Mutating a Minibinder Against a Class F Sortase

The target is a class F sortase from Cohnella.

Target sequence: MNNRTFDSTDAADIDIIHQPLAVRAPKKTTDPKGIVPARIYIPAIDLHADVHTVSVTENGQMDVPKDDKTVGYLLNGVYPGAIGNAVMDGHYDNYKGAAVFFDLKRLRQGDRVIVKNKNGATIEFAVESVRSYRTADAPIAAIFGKTDEARLNLITCSGKYSRSKQEHQERLVVYAKRLA

Starting binder sequence: QYIQFWDVIYDKELRKELVELKKKGASDEEIMEFMRSKGVVVYTQFWAPQIKFLIKALKKEMEEEEKQ

This is the structural model for those sequences.
């Protein structure tokens, strides 16, 4: 049996490629579907925003949202609501002031995050934790890696910054888990 | 079609190619160019920690090969 399971809470856990897979159903079954996100609503901070898929540059790199009011959905193969880490990003601020994700820092465990598709179908998540990291120390496996839970992670992003400077930038991450 | 960064970790053939590049002394930039040529997408906002994670995983794989 070829087992590969992500069970990491640490970005430095390089044994992830050798972890056995969890016991699971035959291949013809699929994980529960998520939704294609179109809007996000976070009642505790009165956040309402359109969600757009983050574009990929001609160099094959995932970009950032176009403006300070739009939330980006990262093309990582996990829709919000499906098993896995769905990831959205949004600017924290810019030279004009606060941006769409400025108030994520006010979120607390239990606060609701509501995602809707274009047809009004809705999936709700509850905030589990809010963490801040220097980019260089971010727990990549926990944010972007595989998981057997239906999770949504919201991260702050900035404009086009030099890659050599990313390690010093602070990133806020909201970890949320799907409500039943 | 794009390949997610994390799918690279589970692709044995791509990992072997990356290990060989690293053994030849490839820089982080050269590793990134190789991945791009294969259609692998990297999130620019977390470029450094993604590459750091990959490089550590490749080095550990190289060390395990040397023990065999």
């Amino acid at each position: 049996m070829n087992n590969r399971t992500f069970d990491s809470t640490d970005a430095a856990d390089i044994d992830i490629i050798h972890q056995p897979l969890a016991v699971r159903a035959p291949k013809k079954t699929t994980d529960p579907k998520g939704i294609v996100p179109a809007r996000i609503y976070i009642p505790a901070i009165d956040l309402h925003a359109d969600v757009h898929t983050v574009s990929v540059t001609e160099n094959g790199q995932m970009d950032v949202p176009k403006d300070d009011k739009t939330v980006g959905y990262l093309l990582n193969g996990v829709y919000p609501g499906a098993i896995g880490n769905a990831v959205m990003d949004g600017h924290y601020d810019n030279y004009k002031g606060a941006a769409v994700f400025f108030d994520l820092k006010r979120l607390r465990q239990g606060d609701r995050v509501i995602v809707k598709n274009k047809n009004g179908a809705t999936i709700e998540f509850a905030v589990e934790s809010v963490r801040s990291y220097r980019t260089a120390d971010a727990p990549i496996a926990a944010i972007f890696g595989k998981t057997d839970e239906a999770r949504l992670n919201l991260i702050t992003c900035s404009g086009k910054y030099s890659r050599s400077k990313q390690e010093h930038q602070e990133r806020l991450v909201v970890y949320a888990k799907r409500l039943a | 079609q794009y390949i997610q960064f994390w799918d690279v970790i589970y692709d044995k053939e791509l990992r072997k190619e990356l290990v060989e590049l690293k053994k030849k002394g490839a820089s982080d930039e050269e590793i990134m160019e190789f991945m791009r040529s294969k259609g692998v997408v990297v999130y620019t906002q977390f470029w450094a920690p993604q590459i750091k994670f990959l490089i550590k995983a490749l080095k550990k794989e190289m060390e395990e090969e040397e023990k065999q």

Nothing here has been measured: every structure and every effect on binding is a computed prediction.

1. Is the mutant with V42T, P49A and A57V worth synthesizing for tighter binding? Prediction: no, it probably binds far worse than the starting design. Originally, the binder's V42 forms a backbone hydrogen bond with target M62, its P49 rests on target T135 and I140, and its A57 grazes target I14. The mutant has no reliable placement on the target, so we cannot tell which change matters.

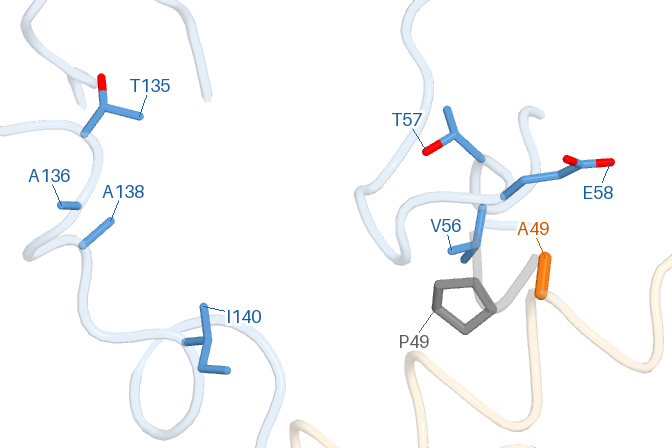
P49A near target T135, A136, A138 and I140, with the old side chain gray, the new one orange and target residues blue. Throughout, dashed lines are the polar contacts of just the one model drawn; the text goes by what most predictions agree on, which may be fewer bonds.

2. Is the binder improved by W6E, I9M and Q45K? Prediction: it appears not; binding worsens greatly. W6 covers target I140, A141, F144 and G145, I9 meets target I17, and Q45 hydrogen-bonds to target S158 and R171. No dependable complex emerges, plausibly because glutamate puts charge on a nonpolar patch while lysine brings positive charge near an arginine.

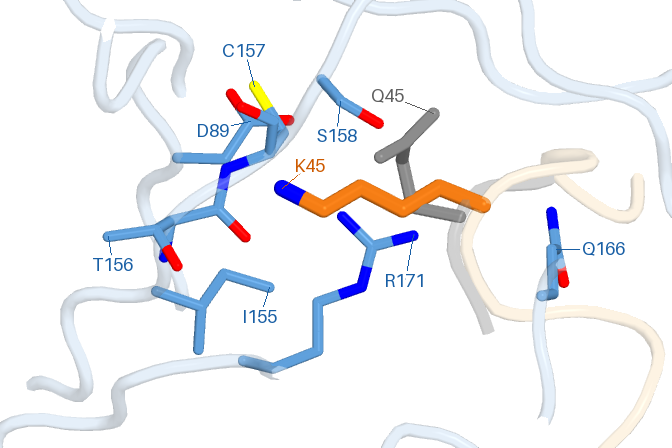
Q45K, overlaid on the earlier pose, near target C157, S158 and R171.

3. Does the combination V41A, Y43Q and F46A make a better binder than the running best? Prediction: no, a much poorer one. In this binder loop, V41 touches target M62, Y43 hydrogen-bonds to target D89, and both rings lie against target F144 and I155. Removing so much nonpolar bulk may explain why the mutant finds no convincing fit.

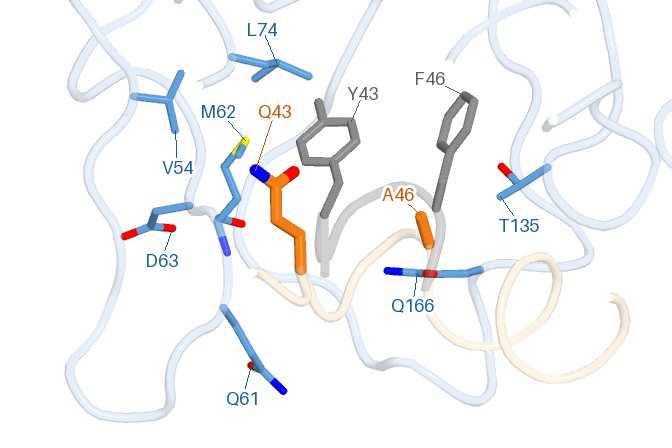
F46A and Y43Q, overlaid on the earlier pose, near target M62, L74 and T135.

4. Would you rate F46I, F53L and K60R together as positive, negative or null for affinity? Prediction: strongly negative, most likely. F46 nestles among target A138, F144, I155 and R171, while F53 and K60 touch target I14, and K60 forms a salt bridge with target D15. The mutant's position is uncertain. Since charge and hydrophobic character are preserved, side-chain shape may matter.

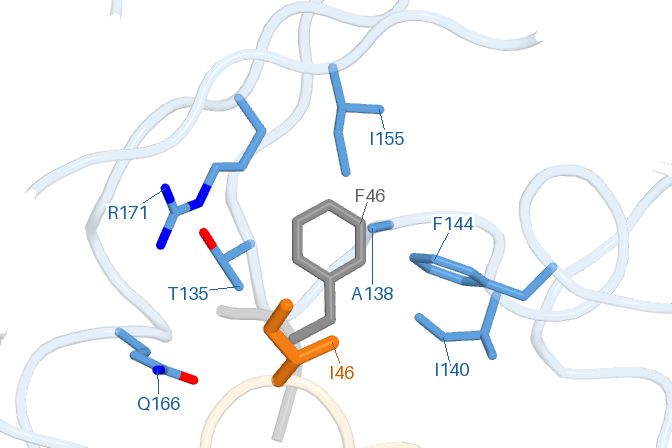
F46I, overlaid on the earlier pose, near target A138, F144, I155 and R171.

5. True or false: Q45N would boost affinity? Prediction: false; affinity falls steeply. The binder's glutamine lies against target V64 and C157 and hydrogen-bonds to target R171 and the S158 backbone. Asparagine keeps the amide but is one carbon shorter, so the lack of a credible pose suggests that reach is important.

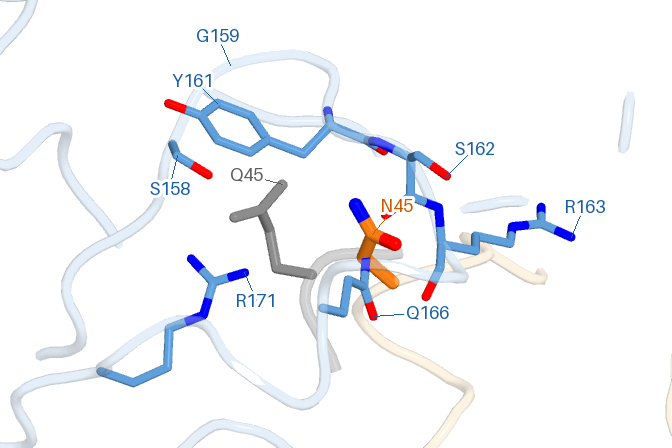
Q45N, overlaid on the earlier pose, near target S158 and R171.

6. If we want tighter binding, should we make the mutant with I9V, R36H and P49V? Prediction: no, it probably binds much worse. I9 contacts target I17, R36 only brushes target N59, and P49 sits against target T135 and I140. Branched valine might fit poorly at 49, but without a trustworthy pose the cause stays open.

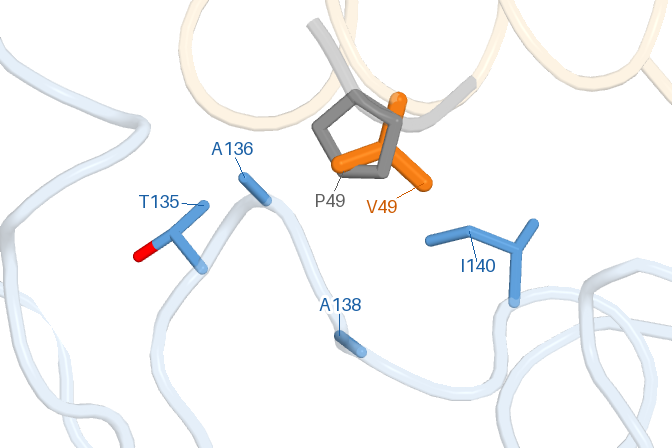
P49V, overlaid on the earlier pose, near target T135, A136, A138 and I140.

7. Do Y43F, F46D and A57I improve the binder? Prediction: apparently not; binding worsens. Y43F removes the hydroxyl that bonds to target D89, F46D puts charge where a ring met target F144 and I155, and A57I adds bulk near target I14. Any of these could contribute, and the mutant cannot be placed with confidence.

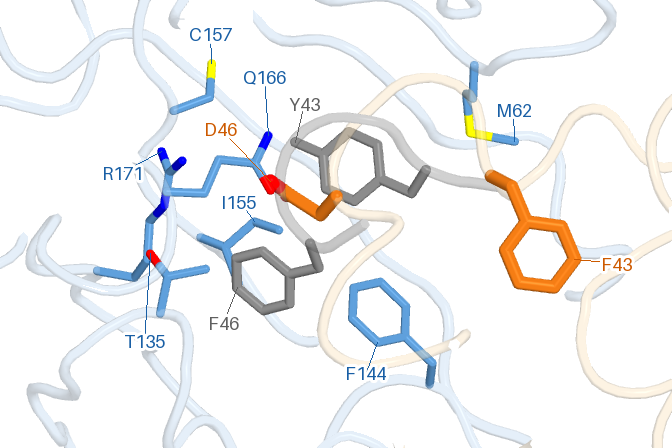
F46D and Y43F, overlaid on the earlier pose, near target M62, F144 and I155.

8. Is the version with V8A, W47Y and P49A a better binder than the running best? Prediction: yes, and all three mutations carry forward. W47 leans on target R163 and bonds through its backbone to target Q166; Y47 instead hydrogen-bonds to R163 and also touches target Q61. Position 49 moves from target T135 and I140 to A136 and A138, while position 8 has no steady contact either way. Tyrosine may suit its polar neighbors, though no mutation is isolated. Notice that P49A also appears in mutant 1, in different company.

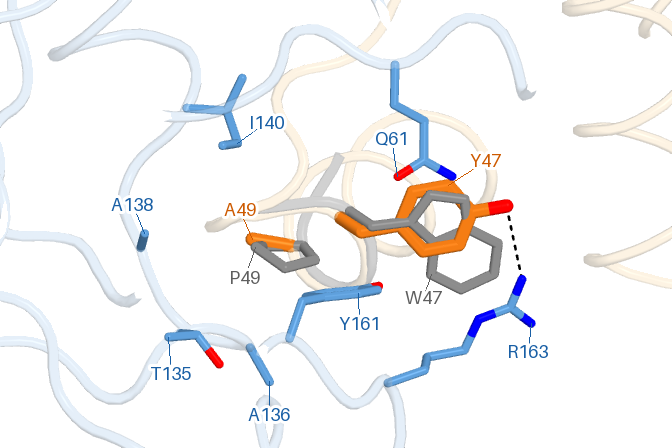
P49A and W47Y near target Q61, A136, A138 and R163.

9. Is W6M positive, negative or null for affinity? Prediction: negative, most likely. Methionine keeps tryptophan's contacts with target A141, F144 and G145 but misses I140, and the binder's Y43 loses packing against target D89 and I155. In this setting, the slimmer side chain may cover the patch less well.

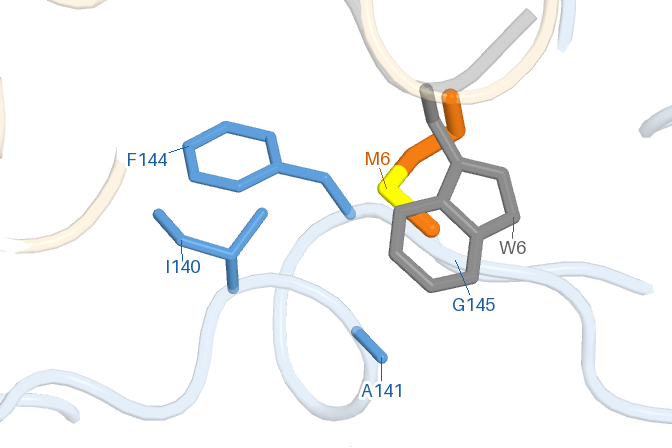
W6M, with the old binder overlaid on the new pose, near target I140, A141, F144 and G145.

10. True or false: Q45A, F46K and F53N would raise affinity? Prediction: false; it drops sharply. Alanine cannot reproduce Q45's side-chain bonds to target S158 and R171. The other mutations replace rings with polar groups, at 46 beside target F144 and I155, and at 53 beside target I140. Together these losses probably explain why no clear binding mode remains.

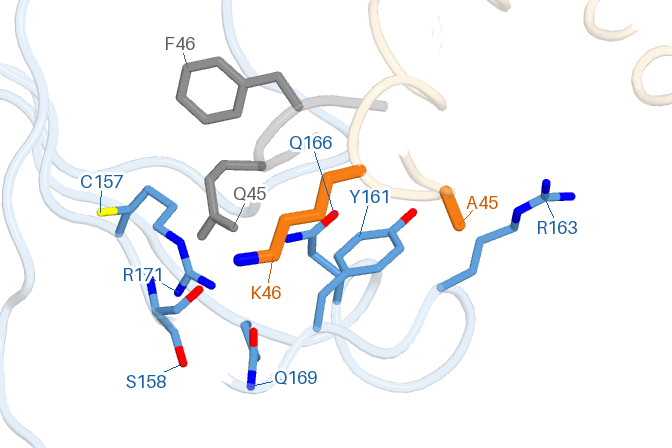
F46K and Q45A, overlaid on the earlier pose, near target C157, S158 and R171.

11. Is Y47N worth synthesizing for a tighter complex? Prediction: no, it probably binds worse. Tyrosine reaches target Q61 and R163, whereas asparagine holds no steady contact. The binder shifts, and its R36 comes away from target N59. A polar group seems insufficient without the length and surface of a ring.

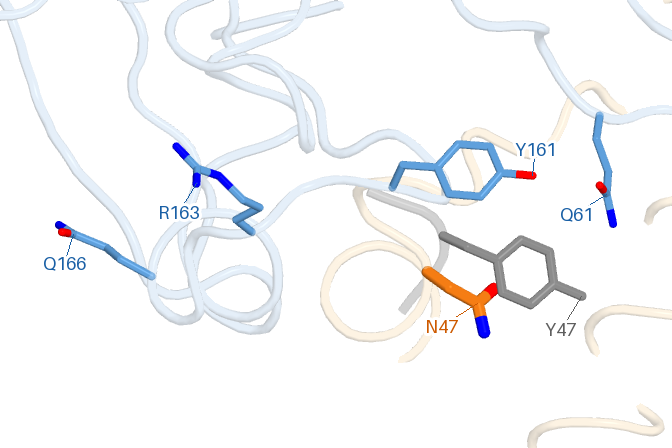
Y47N near target Q61, Y161, R163 and Q166.

12. Is the binder improved by Q50V? Prediction: it appears not; binding becomes far worse. Q50 lies against target I140, and the valine mutant has no well-defined pose. A nonpolar partner for isoleucine sounds attractive, but valine is shorter and less favorable in a helix, either of which could be responsible.

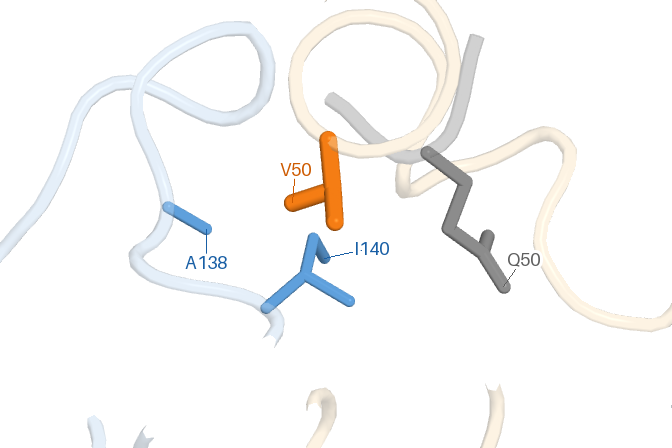
Q50V, overlaid on the earlier pose, near target A138 and I140.

13. Does V42T give a better binder than the running best? Prediction: yes, a far better one, and it becomes the running best. V42 touches target Q61 and pairs with the target backbone at G60 and M62; T42 retains the M62 bond. Elsewhere, binder Y2 gains contacts with target L75 and N76, and binder Q4 with target M62. A hydroxyl may suit this polar loop edge, but the local contacts do not explain so large a gain. Mutant 1 gave no sign of this benefit.

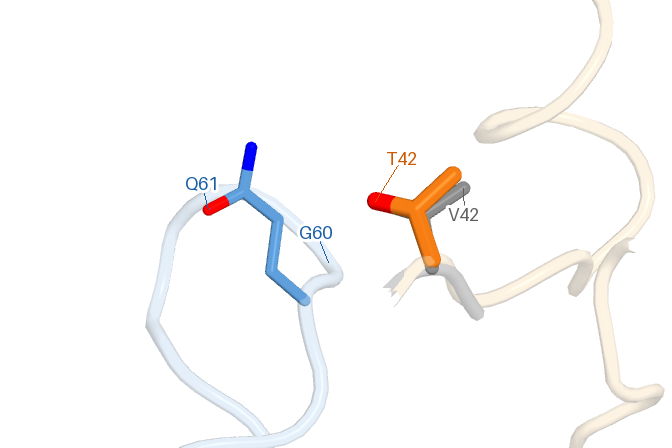
V42T, with the old binder overlaid on the new pose, near target G60 and Q61.

14. How would you rate W6M, Y43F and A48P for affinity: positive, negative or null? Prediction: negative, most likely. M6 adds target G145 to the F144 contact, and P48 reaches target T135 and A136, where alanine had no steady partner. F43 keeps tyrosine's neighbors but loses the hydrogen bond to target D89, and the recent gains at binder Y2 and Q4 disappear. Leaving that aspartate without its partner may outweigh the added contacts, although Y43F is never tested alone.

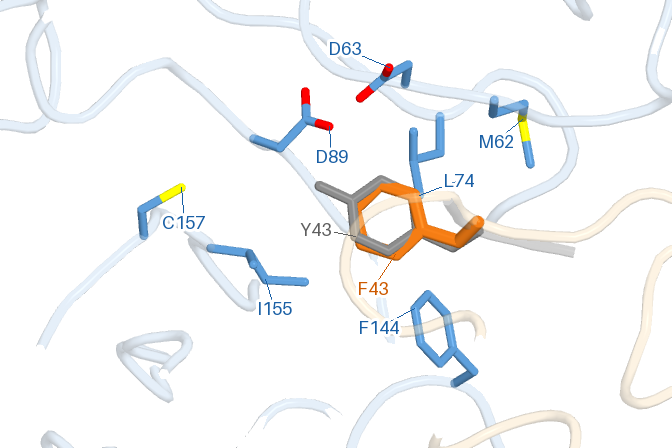
Y43F near target M62, L74, D89, F144 and I155.

15. True or false: Q4P, W6M and R36K would boost affinity? Prediction: true; affinity rises, and this mutant becomes the running best. P4 stays against target N76 but lacks glutamine's hydrogen bond to target L75. K36 touches target N59 without arginine's hydrogen bond, and M6 spans target F144 and G145, where tryptophan met only F144. The pose shifts, bringing binder F5, Y10 and A48 onto target I140, K146 and A136, respectively. Perhaps F5 covering I140 compensates for W6M, which hurt on its own.

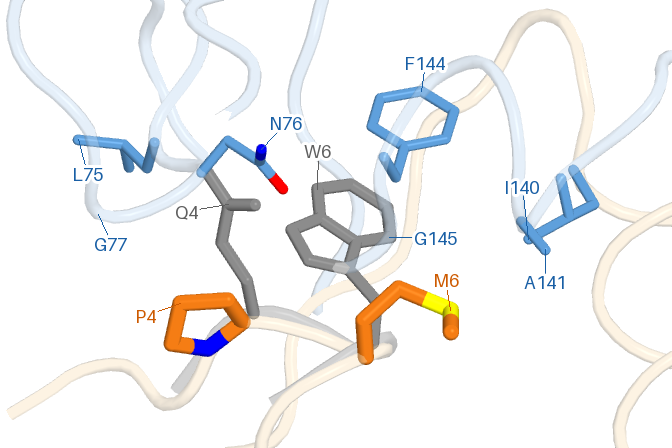
W6M and Q4P near target L75, N76, I140, F144 and G145.

16. Is the mutant with Y2L, F5R and A49L worth making for tighter binding? Prediction: no, it probably binds far worse. Y2 rests on target V56, F5 on target I140, and A49 among target A136, A138 and I140. No reliable arrangement is found. Arginine may be unwelcome on that nonpolar surface, and leucine may crowd the space alanine fills.

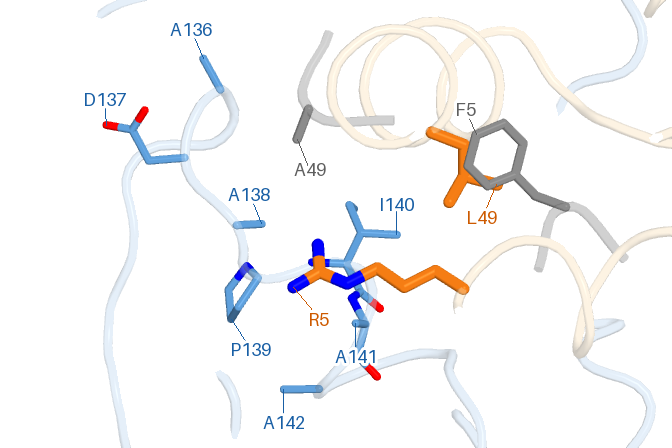
A49L and F5R, overlaid on the earlier pose, near target A136, A138 and I140.

The best design overall is mutant 15, which carries Q4P, W6M, V8A, R36K, V42T, W47Y and P49A. It has a confidently modelled interface and is predicted to bind far better than the start.

Final binder sequence: QYIPFMDAIYDKELRKELVELKKKGASDEEIMEFMKSKGVVTYTQFYAAQIKFLIKALKKEMEEEEKQ

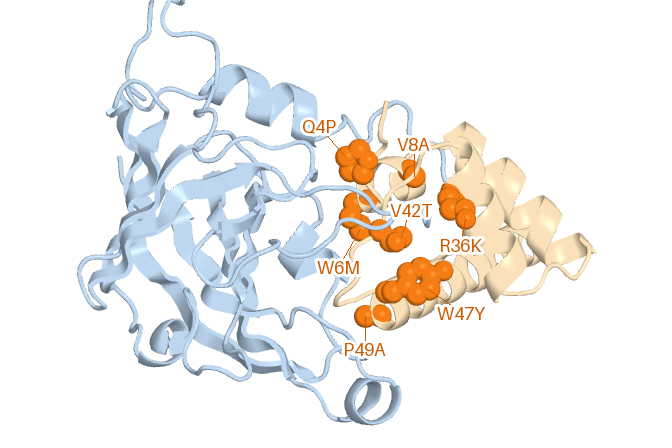
The final complex, with the target pale blue, the binder pale orange and side chains changed from the start as orange spheres.

So what does this target want? The predictions favor an interface built around binder residues 42 to 46. They prefer threonine at 42, whose backbone pairs with target G60 and M62, tyrosine at 43 to bond with target D89, and glutamine at 45 to reach target S158 and R171. Phenylalanine at 46 fills the site by target F144 and I155, though the evidence for 43 and 46 comes only from combined mutations.

In the following helix, the predictions favor tyrosine at 47, a small alanine at 49 and glutamine at 50. Binder F5, M6 and F53 supply nonpolar cover between target I140 and G145, with methionine favored only alongside P4 and K36. They argue against shortening 45, 47 or 50 and, more tentatively, against enlarging 49 or placing charge at 5, 6 or 46.